# Fitting a minibinder to the helices of a nucleotidyltransferase domain

A phenylalanine sits at the heart of this site on our target, a nucleotidyltransferase domain-containing protein. The starting design, a 70-residue minibinder, gathers side chains from its second and third helices around that ring.

Target sequence: MIEQRFKLDKREKQKIRGILKEAIATIEEVEFAYIYGSFQEDCGFHDIDVAVYLSQTDDADPLKYELSLASMLERRIRFPVDVRVLSYNHAPNSFRYEVTRGEVVFSRNEELRFGFVERTWREYLDYKPVAEYILQELVDAT

Starting binder: SEELKEKIRERARKLREEIDKIEEETPKVQIARFVAIVLGSMVEGDGPMSEKLKKKLIKFGDKALELLKQ

Modelled complex:
């Protein structure tokens, strides 16, 4: 099955960002959220990739929550949406790294977001010991 | 304050400019790029940010710029 690819101009994408921000802001457990993936690019996209960081997650599989939120957002913006929960337990380091290079669409806790981004990058660079050492020194000096 | 946020923007801009001059992807360049991304992300968001965090981000940018000069 071939999925439909959408191509939108910057004005249309900005409208979608606004709708996403407003919708996500009503969800108290979301501390911050990102848009990542092909929506950010000019080449077109199949769906809108959204990642959310929750203030508290149970040890349960987040799939049901992810699907429910995706359905709600998709109804609001009228494009397919994929939702992933960002957590140290359920999101691999490479995925967290990919997401943190994306666009923040909502945040209610910038201190928490900075810590998440910094830890994600530190863990990502763990395969590069020299870089991890240098980053830790920079963080400690600040 | 908006003065501190502008200083963060300036550091992110300068980091990107200095990184663009460097062809080799060394650990120093990787770290500087990370810092530039973080600073850019923090200033483009409209979430609440303490003055302490803003000052920390400015220093973070300055240290990354120093790193590139070594």
């Amino acid at each position: 099955m071939i999925e439909q690819r959408f191509k939108l101009d910057k004005r249309e994408k900005q409208k979608i960002r606004g709708i996403l921000k407003e919708a996500i802001a009503t969800i108290e457990e979301v501390e911050f959220a990102y848009i990542y993936g092909s929506f950010q690019e000019d080449c077109g996209f199949h769906d809108i990739d959204v990642a959310v960081y929750l203030s508290q997650t149970d040890d349960a599989d987040p799939l049901k929550y992810e699907l429910s939120l995706a359905s709600m957002l998709e109804r609001r913006i009228r494009f397919p949406v994929d939702v992933r929960v960002l957590s140290y337990n359920h999101a691999p380091n490479s995925f967290r790294y990919e997401v943190t290079r994306g666009e923040v669409v909502f945040s209610r806790n910038e201190e928490l977001r900075f810590g998440f981004v910094e830890r994600t990058w530190r863990e990502y660079l763990d395969y590069k010991p020299v870089a991890e050492y240098i980053l830790q020194e920079l963080v400690d000096a600040t | 304050s908006e003065e501190l946020k502008e200083k963060i923007r300036e550091r992110a801009r300068k980091l990107r400019e200095e990184i663009d001059k460097i062809e080799e992807e060394t650990p120093k360049v990787q770290i500087a790029r990370f810092v530039a991304i973080v600073l850019g992300s923090m200033v483009e968001g409209d979430g609440p940010m303490s003055e302490k965090l803003k000052k920390k981000l400015i220093k973070f940018g300055d240290k990354a710029l120093e790193l590139l000069k070594q």

Every structure and effect on binding here is a computed estimate, plausible perhaps, but never measured. Each candidate is built from, and compared with, the best design so far, called the reference. Edits always belong to the binder and carry forward only when a candidate becomes the reference.

## The target's Phe114 and C-terminal helix

Q: What happens with p.Ser50His, p.Lys59Trp and p.Leu67Phe?

A: The trio is expected to hurt. In the reference, the binder's loop residue Ser50 hydrogen-bonds to target Glu111. On helix 3, Lys59 bonds to the backbone of target Ala141, and Leu67 rests against target Ile134. Three rings may fit these spots poorly, but the candidate cannot be placed reliably enough to tell.

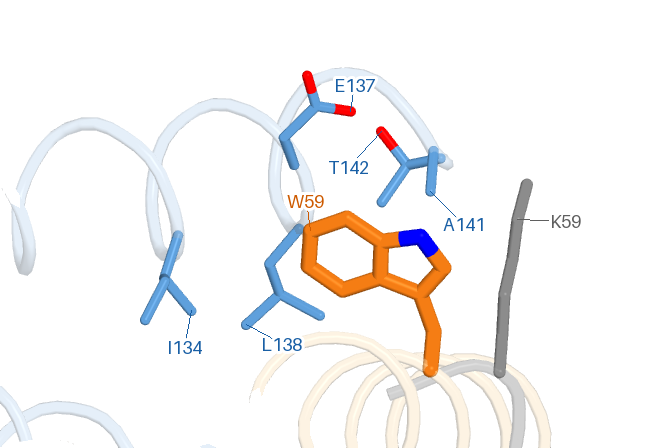
The p.Lys59Trp edit, old side chain gray and new orange, with target Leu138, Ala141 and Thr142 in blue. Throughout, dashed lines are the polar contacts of just the one model drawn; the discussion ignores those that don't recur across predictions.

Q: How about p.Ile31Leu, p.Val38Lys and p.Phe60Ile?

A: This candidate is far less likely to bind, by the model. Binder Ile31 normally meets target Ala131 and Ile134, while binder Val38 and Phe60 both touch target Phe114. No dependable arrangement emerges after the edits. Burying lysine's charge against that ring is one plausible cost.

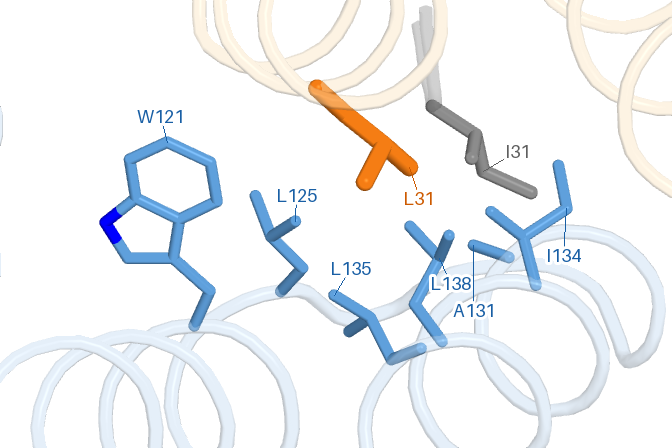
The p.Ile31Leu edit with target Ala131, Ile134 and Leu135.

Q: What does p.Ser41Thr do alone?

A: It is expected to hurt badly. Ser41, on binder helix 2, hydrogen-bonds to target Arg113. Threonine keeps the hydroxyl and adds only a methyl group, yet the binder's placement becomes uncertain. The contacts do not explain why.

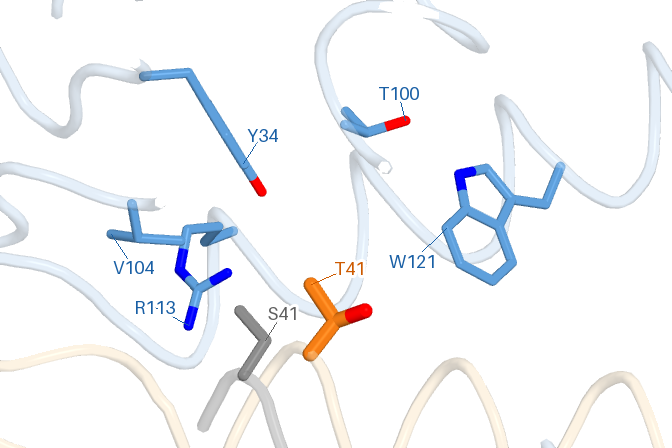
The p.Ser41Thr edit with target Val104, Arg113 and Trp121.

Q: And p.Lys56His with p.Ala64Val, both on helix 3?

A: The pair is far inferior by the score. Binder Lys56 lies against target Phe114 and Thr142, and binder Ala64 just grazes target Leu138. Histidine lacks lysine's reach and valine suits helices less than alanine, though without a trustworthy structure either explanation is a guess.

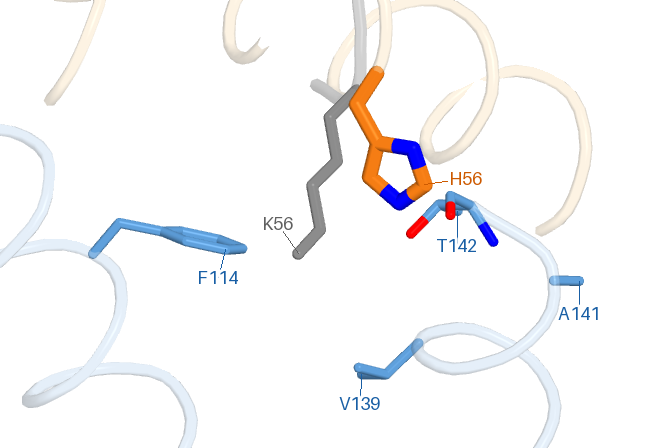
The p.Lys56His edit, overlaid on the reference pose, with target Phe114 and Thr142.

Q: What comes of p.Met42Leu and p.Phe60Leu?

A: Binding is less likely, by the model. Binder Met42 contacts target Glu110 and Phe114, while binder Phe60 spans target Phe114, Leu135, Val139 and Thr142. The new contacts are unresolved, but both replacements are hydrophobic, which suggests that shape and reach matter too.

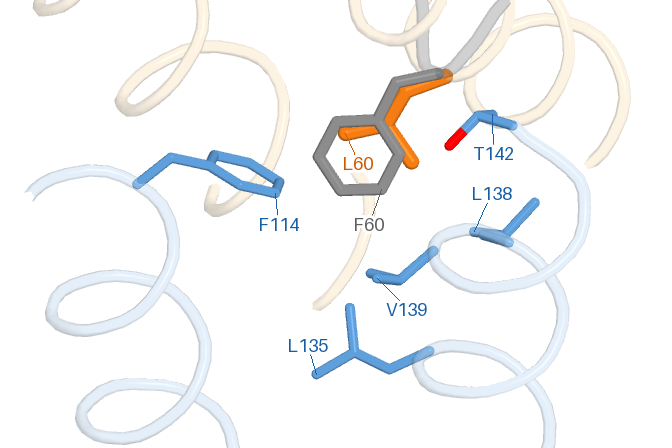
The p.Phe60Leu edit with target Phe114, Leu135 and Val139.

## Around the target's Glu110, Glu111 and Trp121

Q: How do p.Gln30Trp, p.Gly45Tyr and p.Leu53Arg fare?

A: They are expected to hurt greatly, and leave no credible complex. Binder Gln30 and Gly45 only skim the target, whereas Leu53 on helix 3 nestles against target Glu110, Glu111 and Phe114. Arginine may suit that nook poorly despite the nearby acids, or the new rings may intrude elsewhere.

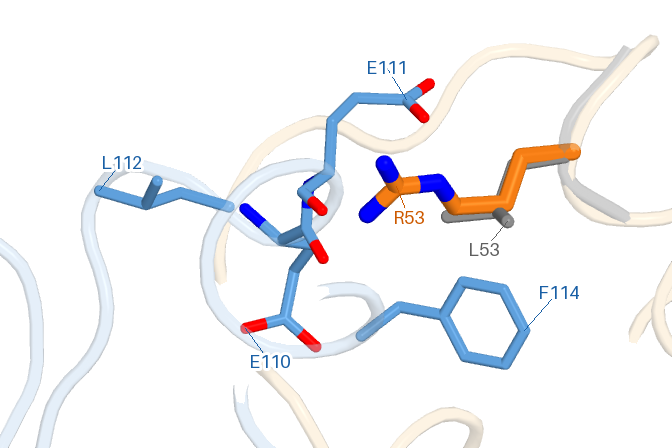
The p.Leu53Arg edit, overlaid on the reference pose, with target Glu110, Glu111 and Phe114.

Q: What about p.Ile37Asn, p.Ser41Thr and p.Lys63Arg?

A: This candidate is far more likely to bind, by the model, and becomes the reference. Where binder Ile37 brushes target Arg101, Asn37 rests on target Trp121. Binder Thr41 meets that ring too, keeping the backbone hydrogen bond to target Arg113. Binder Arg63 retains lysine's contacts with target Leu138 and Ala141.

Since p.Ser41Thr alone is expected to hurt, context matters. Positions 37 and 41 are a helical turn apart, so asparagine may make room for threonine, but no single edit can claim the gain.

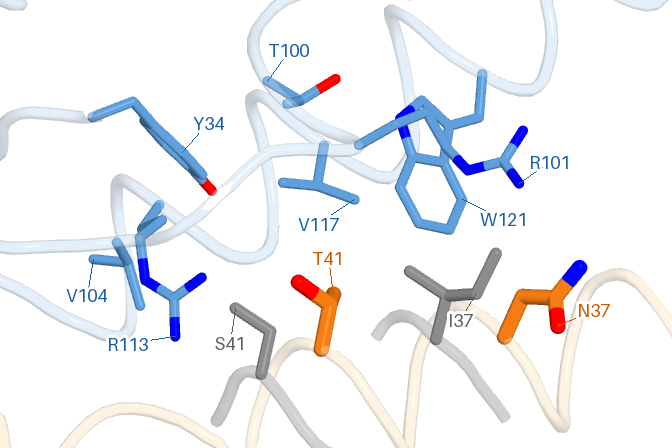
The p.Ser41Thr and p.Ile37Asn edits with target Arg101, Arg113 and Trp121.

Q: What is the effect of p.Leu53Lys by itself?

A: It is far inferior by the score. Leucine's fit against target Glu110, Glu111 and Phe114 gives way to an uncertain placement. The nook probably wants a nonpolar partner for the ring and the glutamates' carbon stems more than it wants an opposite charge.

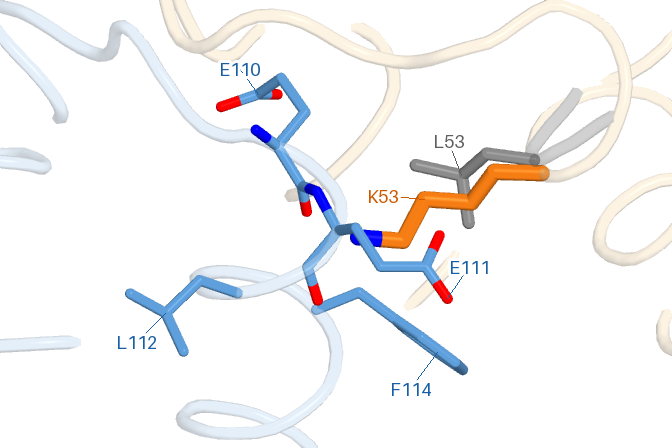
The p.Leu53Lys edit, overlaid on the reference pose, with target Glu110, Glu111 and Phe114.

## The binder's aromatic positions and their neighbors

Q: Where do p.Thr41Glu and p.Phe60Ile lead?

A: They are expected to hurt severely. Binder Thr41 sits against target Trp121, and binder Phe60 covers target Leu138, Val139 and Thr142. Glutamate may be hard to bury and isoleucine too short, though no reliable structure shows either.

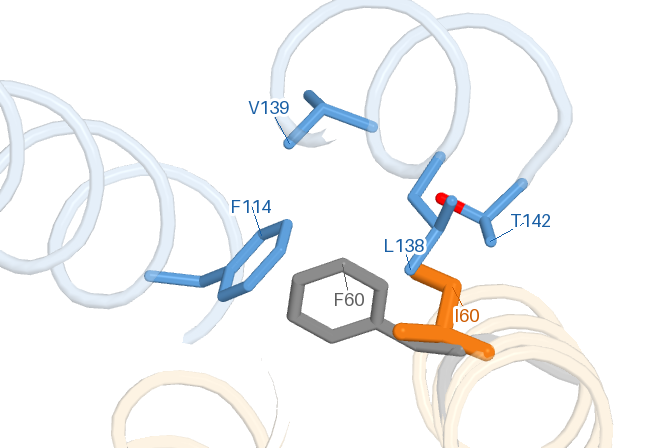
The p.Phe60Ile edit, overlaid on the reference pose, with target Leu138, Val139 and Thr142.

Q: What if helix 3 takes p.Lys56Thr, p.Phe60Tyr and p.Arg63Tyr?

A: Binding is much less likely, by the model. Binder Lys56's salt bridge to target Glu111 disappears, and the binder shifts. Its Tyr60 meets target Ile134 instead of the patch around Val139, while its Thr56 and Tyr63 hardly reach the target. Even helix 2 loses contact with target Ala131 and Leu135.

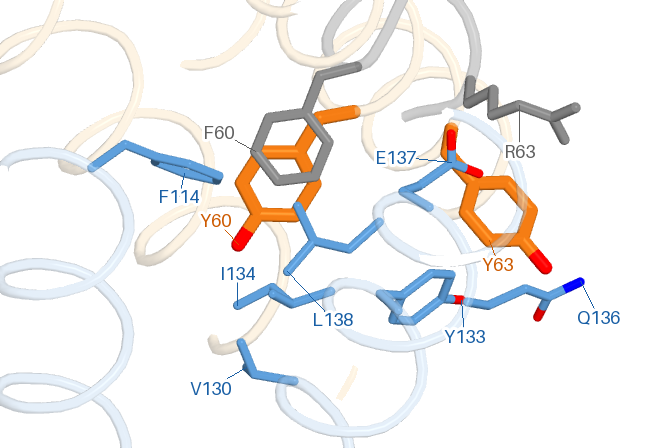
The p.Phe60Tyr and p.Arg63Tyr edits with target Ile134, Glu137 and Leu138.

Q: How about p.Gly47Pro, p.Pro48Lys and p.Phe60Ile?

A: The result is far inferior by the score, with its position unsettled. In the reference loop, Gly47 skims the surface and Pro48 leans on target Arg108. Moving the proline could distort this turn, while isoleucine removes the ring facing target Val139.

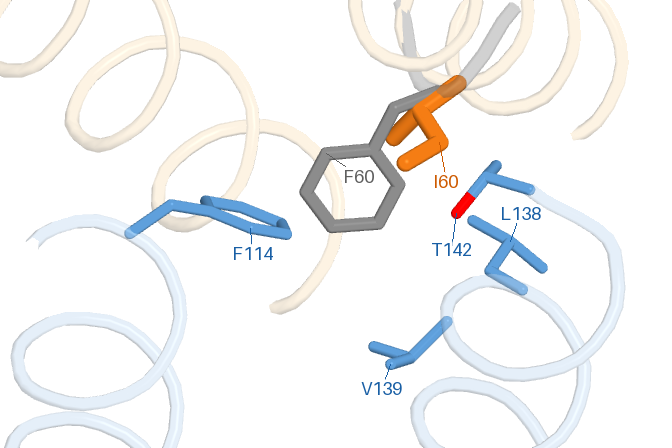
The p.Phe60Ile edit, overlaid on the reference pose, with target Phe114 and Val139.

Q: What follows from p.Phe34Tyr, p.Pro48Arg and p.Lys56Leu?

A: These are expected to hurt a great deal. Phe34 on binder helix 2 is surrounded by target residues including Trp121, Leu125 and Leu135, where an added hydroxyl might lack a partner. The loop's proline and the salt bridge to target Glu111 also go. The new geometry is too uncertain to assign blame.

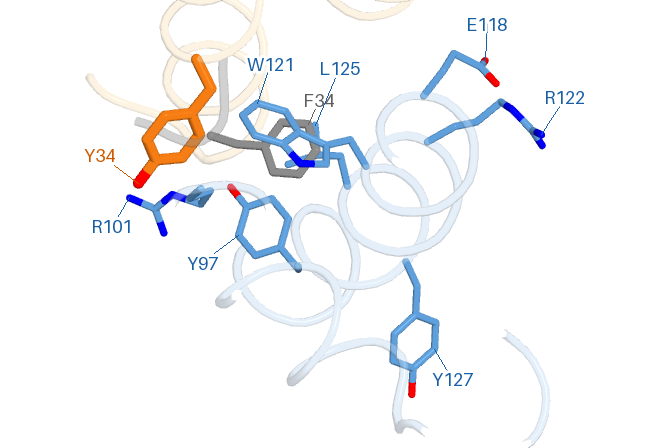
The p.Phe34Tyr edit with target Trp121, Arg122, Leu125 and Tyr127.

Q: And p.Asn37Phe alone?

A: It is far less likely to bind, by the model. The ring keeps asparagine's contact with target Trp121 and adds target Thr100 and Arg101. However, binder Phe34 loses target Arg122, Leu125 and Tyr127, and binder Glu44 approaches the like-charged target Glu103. Extra bulk here seems to spoil the fit elsewhere.

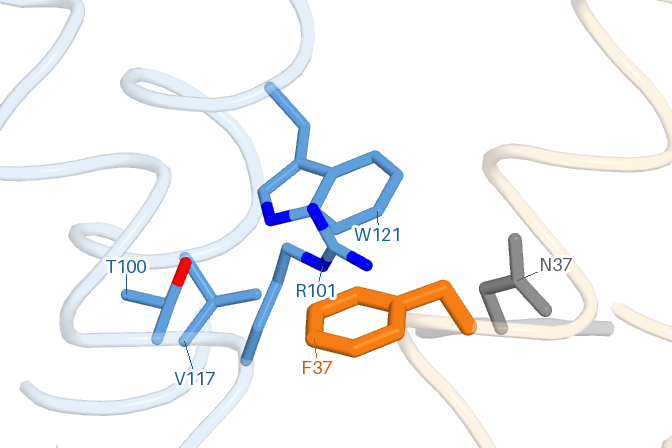
The p.Asn37Phe edit with target Thr100, Arg101 and Trp121.

## From binder helix 1 to the rim and core

Q: What does p.Lys7Glu do?

A: It is expected to help, and joins the reference. Neither side chain at this helix 1 position touches the target steadily, so contacts offer no explanation. An effect on overall charge or helix stability is possible.

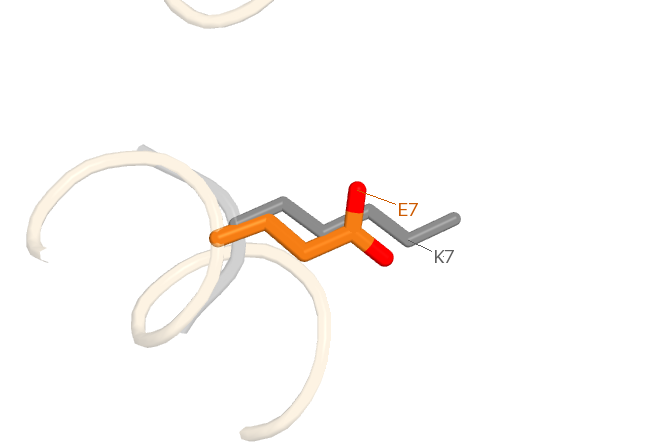
The p.Lys7Glu edit, with no target residue near enough to draw.

Q: How do p.Met42Tyr, p.Gly45Gln and p.Arg63Trp compare?

A: They are far inferior by the score. Binder Met42 fits against target Arg113 and Phe114, binder Gly45 passes target Val104, and binder Arg63 lies along target Leu138 and Ala141. Every replacement is bulkier, so crowding could explain why no convincing complex forms.

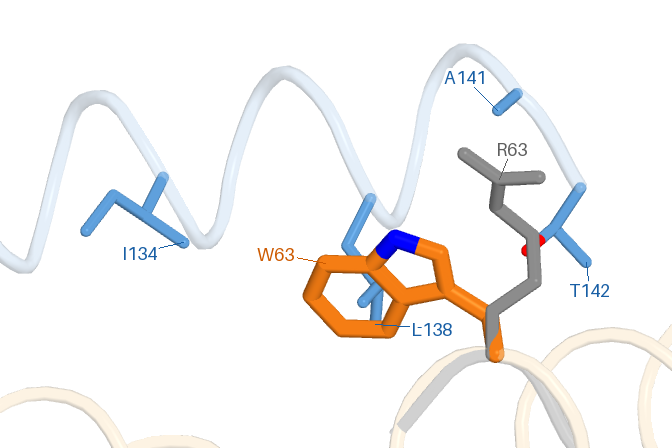
The p.Arg63Trp edit, overlaid on the reference pose, with target Leu138 and Ala141.

Q: What happens with p.Glu44Gln and p.Phe60Trp?

A: The candidate is superior by the score and becomes the reference. Binder Glu44 has no steady partner, but neutral Gln44 settles against target Glu103 and hydrogen-bonds to the backbone of target Val104, perhaps because repulsion is gone. Binder Trp60 keeps phenylalanine's contacts and adds a hydrogen bond to target Thr142. Either edit, or both, may outweigh losses such as binder Lys59's bond to target Ala141.

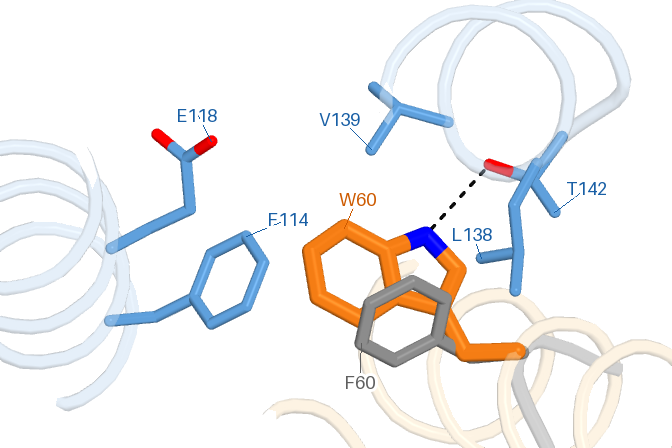
The p.Phe60Trp edit with target Phe114, Leu138, Val139 and Thr142.

## Along binder helices 2 and 3

Q: What comes of p.Gln30Val and p.Leu53Ile?

A: They are expected to hurt substantially. Binder Gln30 rests on target Tyr127, whereas Val30 merely grazes target Leu125. Binder Ile53 keeps target Glu111 and Phe114 but loses Glu110. Both replacements branch close to the backbone, which may limit their reach and strain the helices.

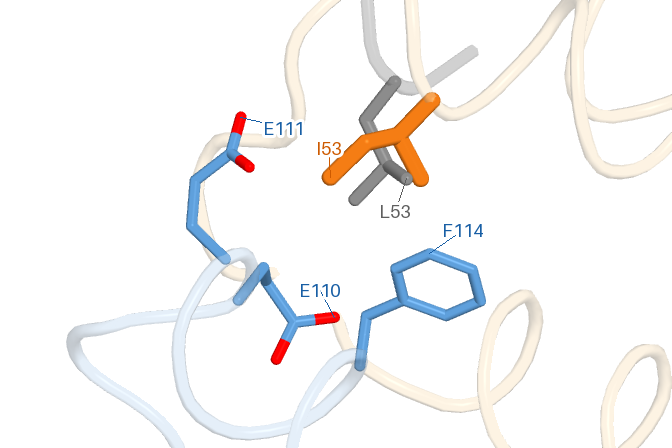
The p.Leu53Ile edit with target Glu110, Glu111 and Phe114.

Q: How about p.Ile31Leu with p.Trp60Ile?

A: This pair is less likely to bind, by the model. Binder Leu31 keeps most of isoleucine's partners but loses target Tyr127. Binder Ile60 holds only target Val139, giving up tryptophan's broad coverage and hydrogen bond. Thinner packing is the likely cost.

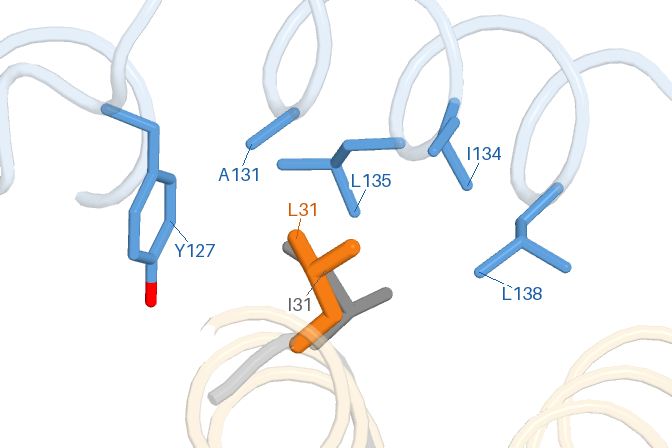
The p.Ile31Leu edit with target Tyr127, Ala131 and Ile134.

Q: Where do p.Thr41Phe and p.Leu67Lys lead?

A: The candidate is far inferior by the score. Binder Phe41 touches target Arg101 and Trp121 but lacks threonine's hydrogen bonds to target Arg113. Binder Lys67 trades contact with target Ile134 for a salt bridge to target Glu137, apparently too little compensation.

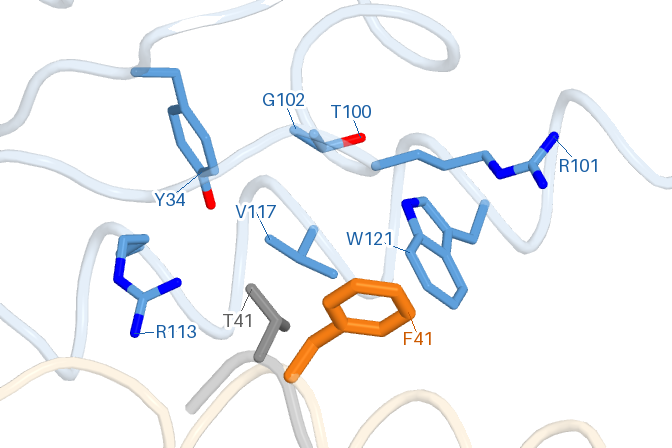
The p.Thr41Phe edit with target Arg101, Arg113 and Trp121.

## The whole interface

The best design carries p.Lys7Glu, p.Ile37Asn, p.Ser41Thr, p.Glu44Gln, p.Phe60Trp and p.Lys63Arg. Its interface is confidently predicted, and by the model it is far more likely to bind than the starting design.

Best binder: SEELKEEIRERARKLREEIDKIEEETPKVQIARFVANVLGTMVQGDGPMSEKLKKKLIKWGDRALELLKQ

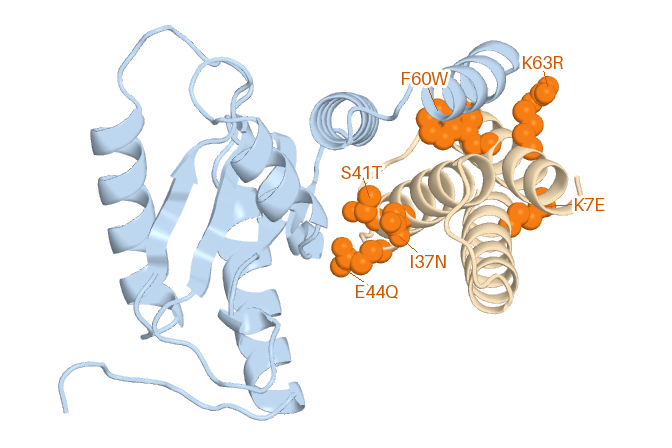
The whole complex, target pale blue and binder pale orange, with side chains changed from the start as orange spheres.

The predictions favor a closely fitted hydrophobic core. Binder Val38, Met42, Leu53 and Leu57 surround target Phe114, while binder Ile31 and Phe34 cover the target from Trp121 to Leu135. Binder position 60 suits a large ring, with tryptophan also bonding to target Thr142.

Beside that core, they favor neutral polar binder residues: compact Asn37 and Thr41 together against target Trp121, with hydrogen bonds from Thr41 to target Arg113 and from Gln44 to target Val104. Binder Arg63 comes with the Asn37 and Thr41 pair, and Glu7 is favored away from the interface.

The clearest things to avoid in the binder are lysine at 53, phenylalanine at 37, and threonine at 41 without its companion edits. Combined edits also argue, less directly, against shrinking position 60 or putting bulk or charge at 41. On this target, an added contact is not expected to help much if it costs the packing and hydrogen bonds already in place.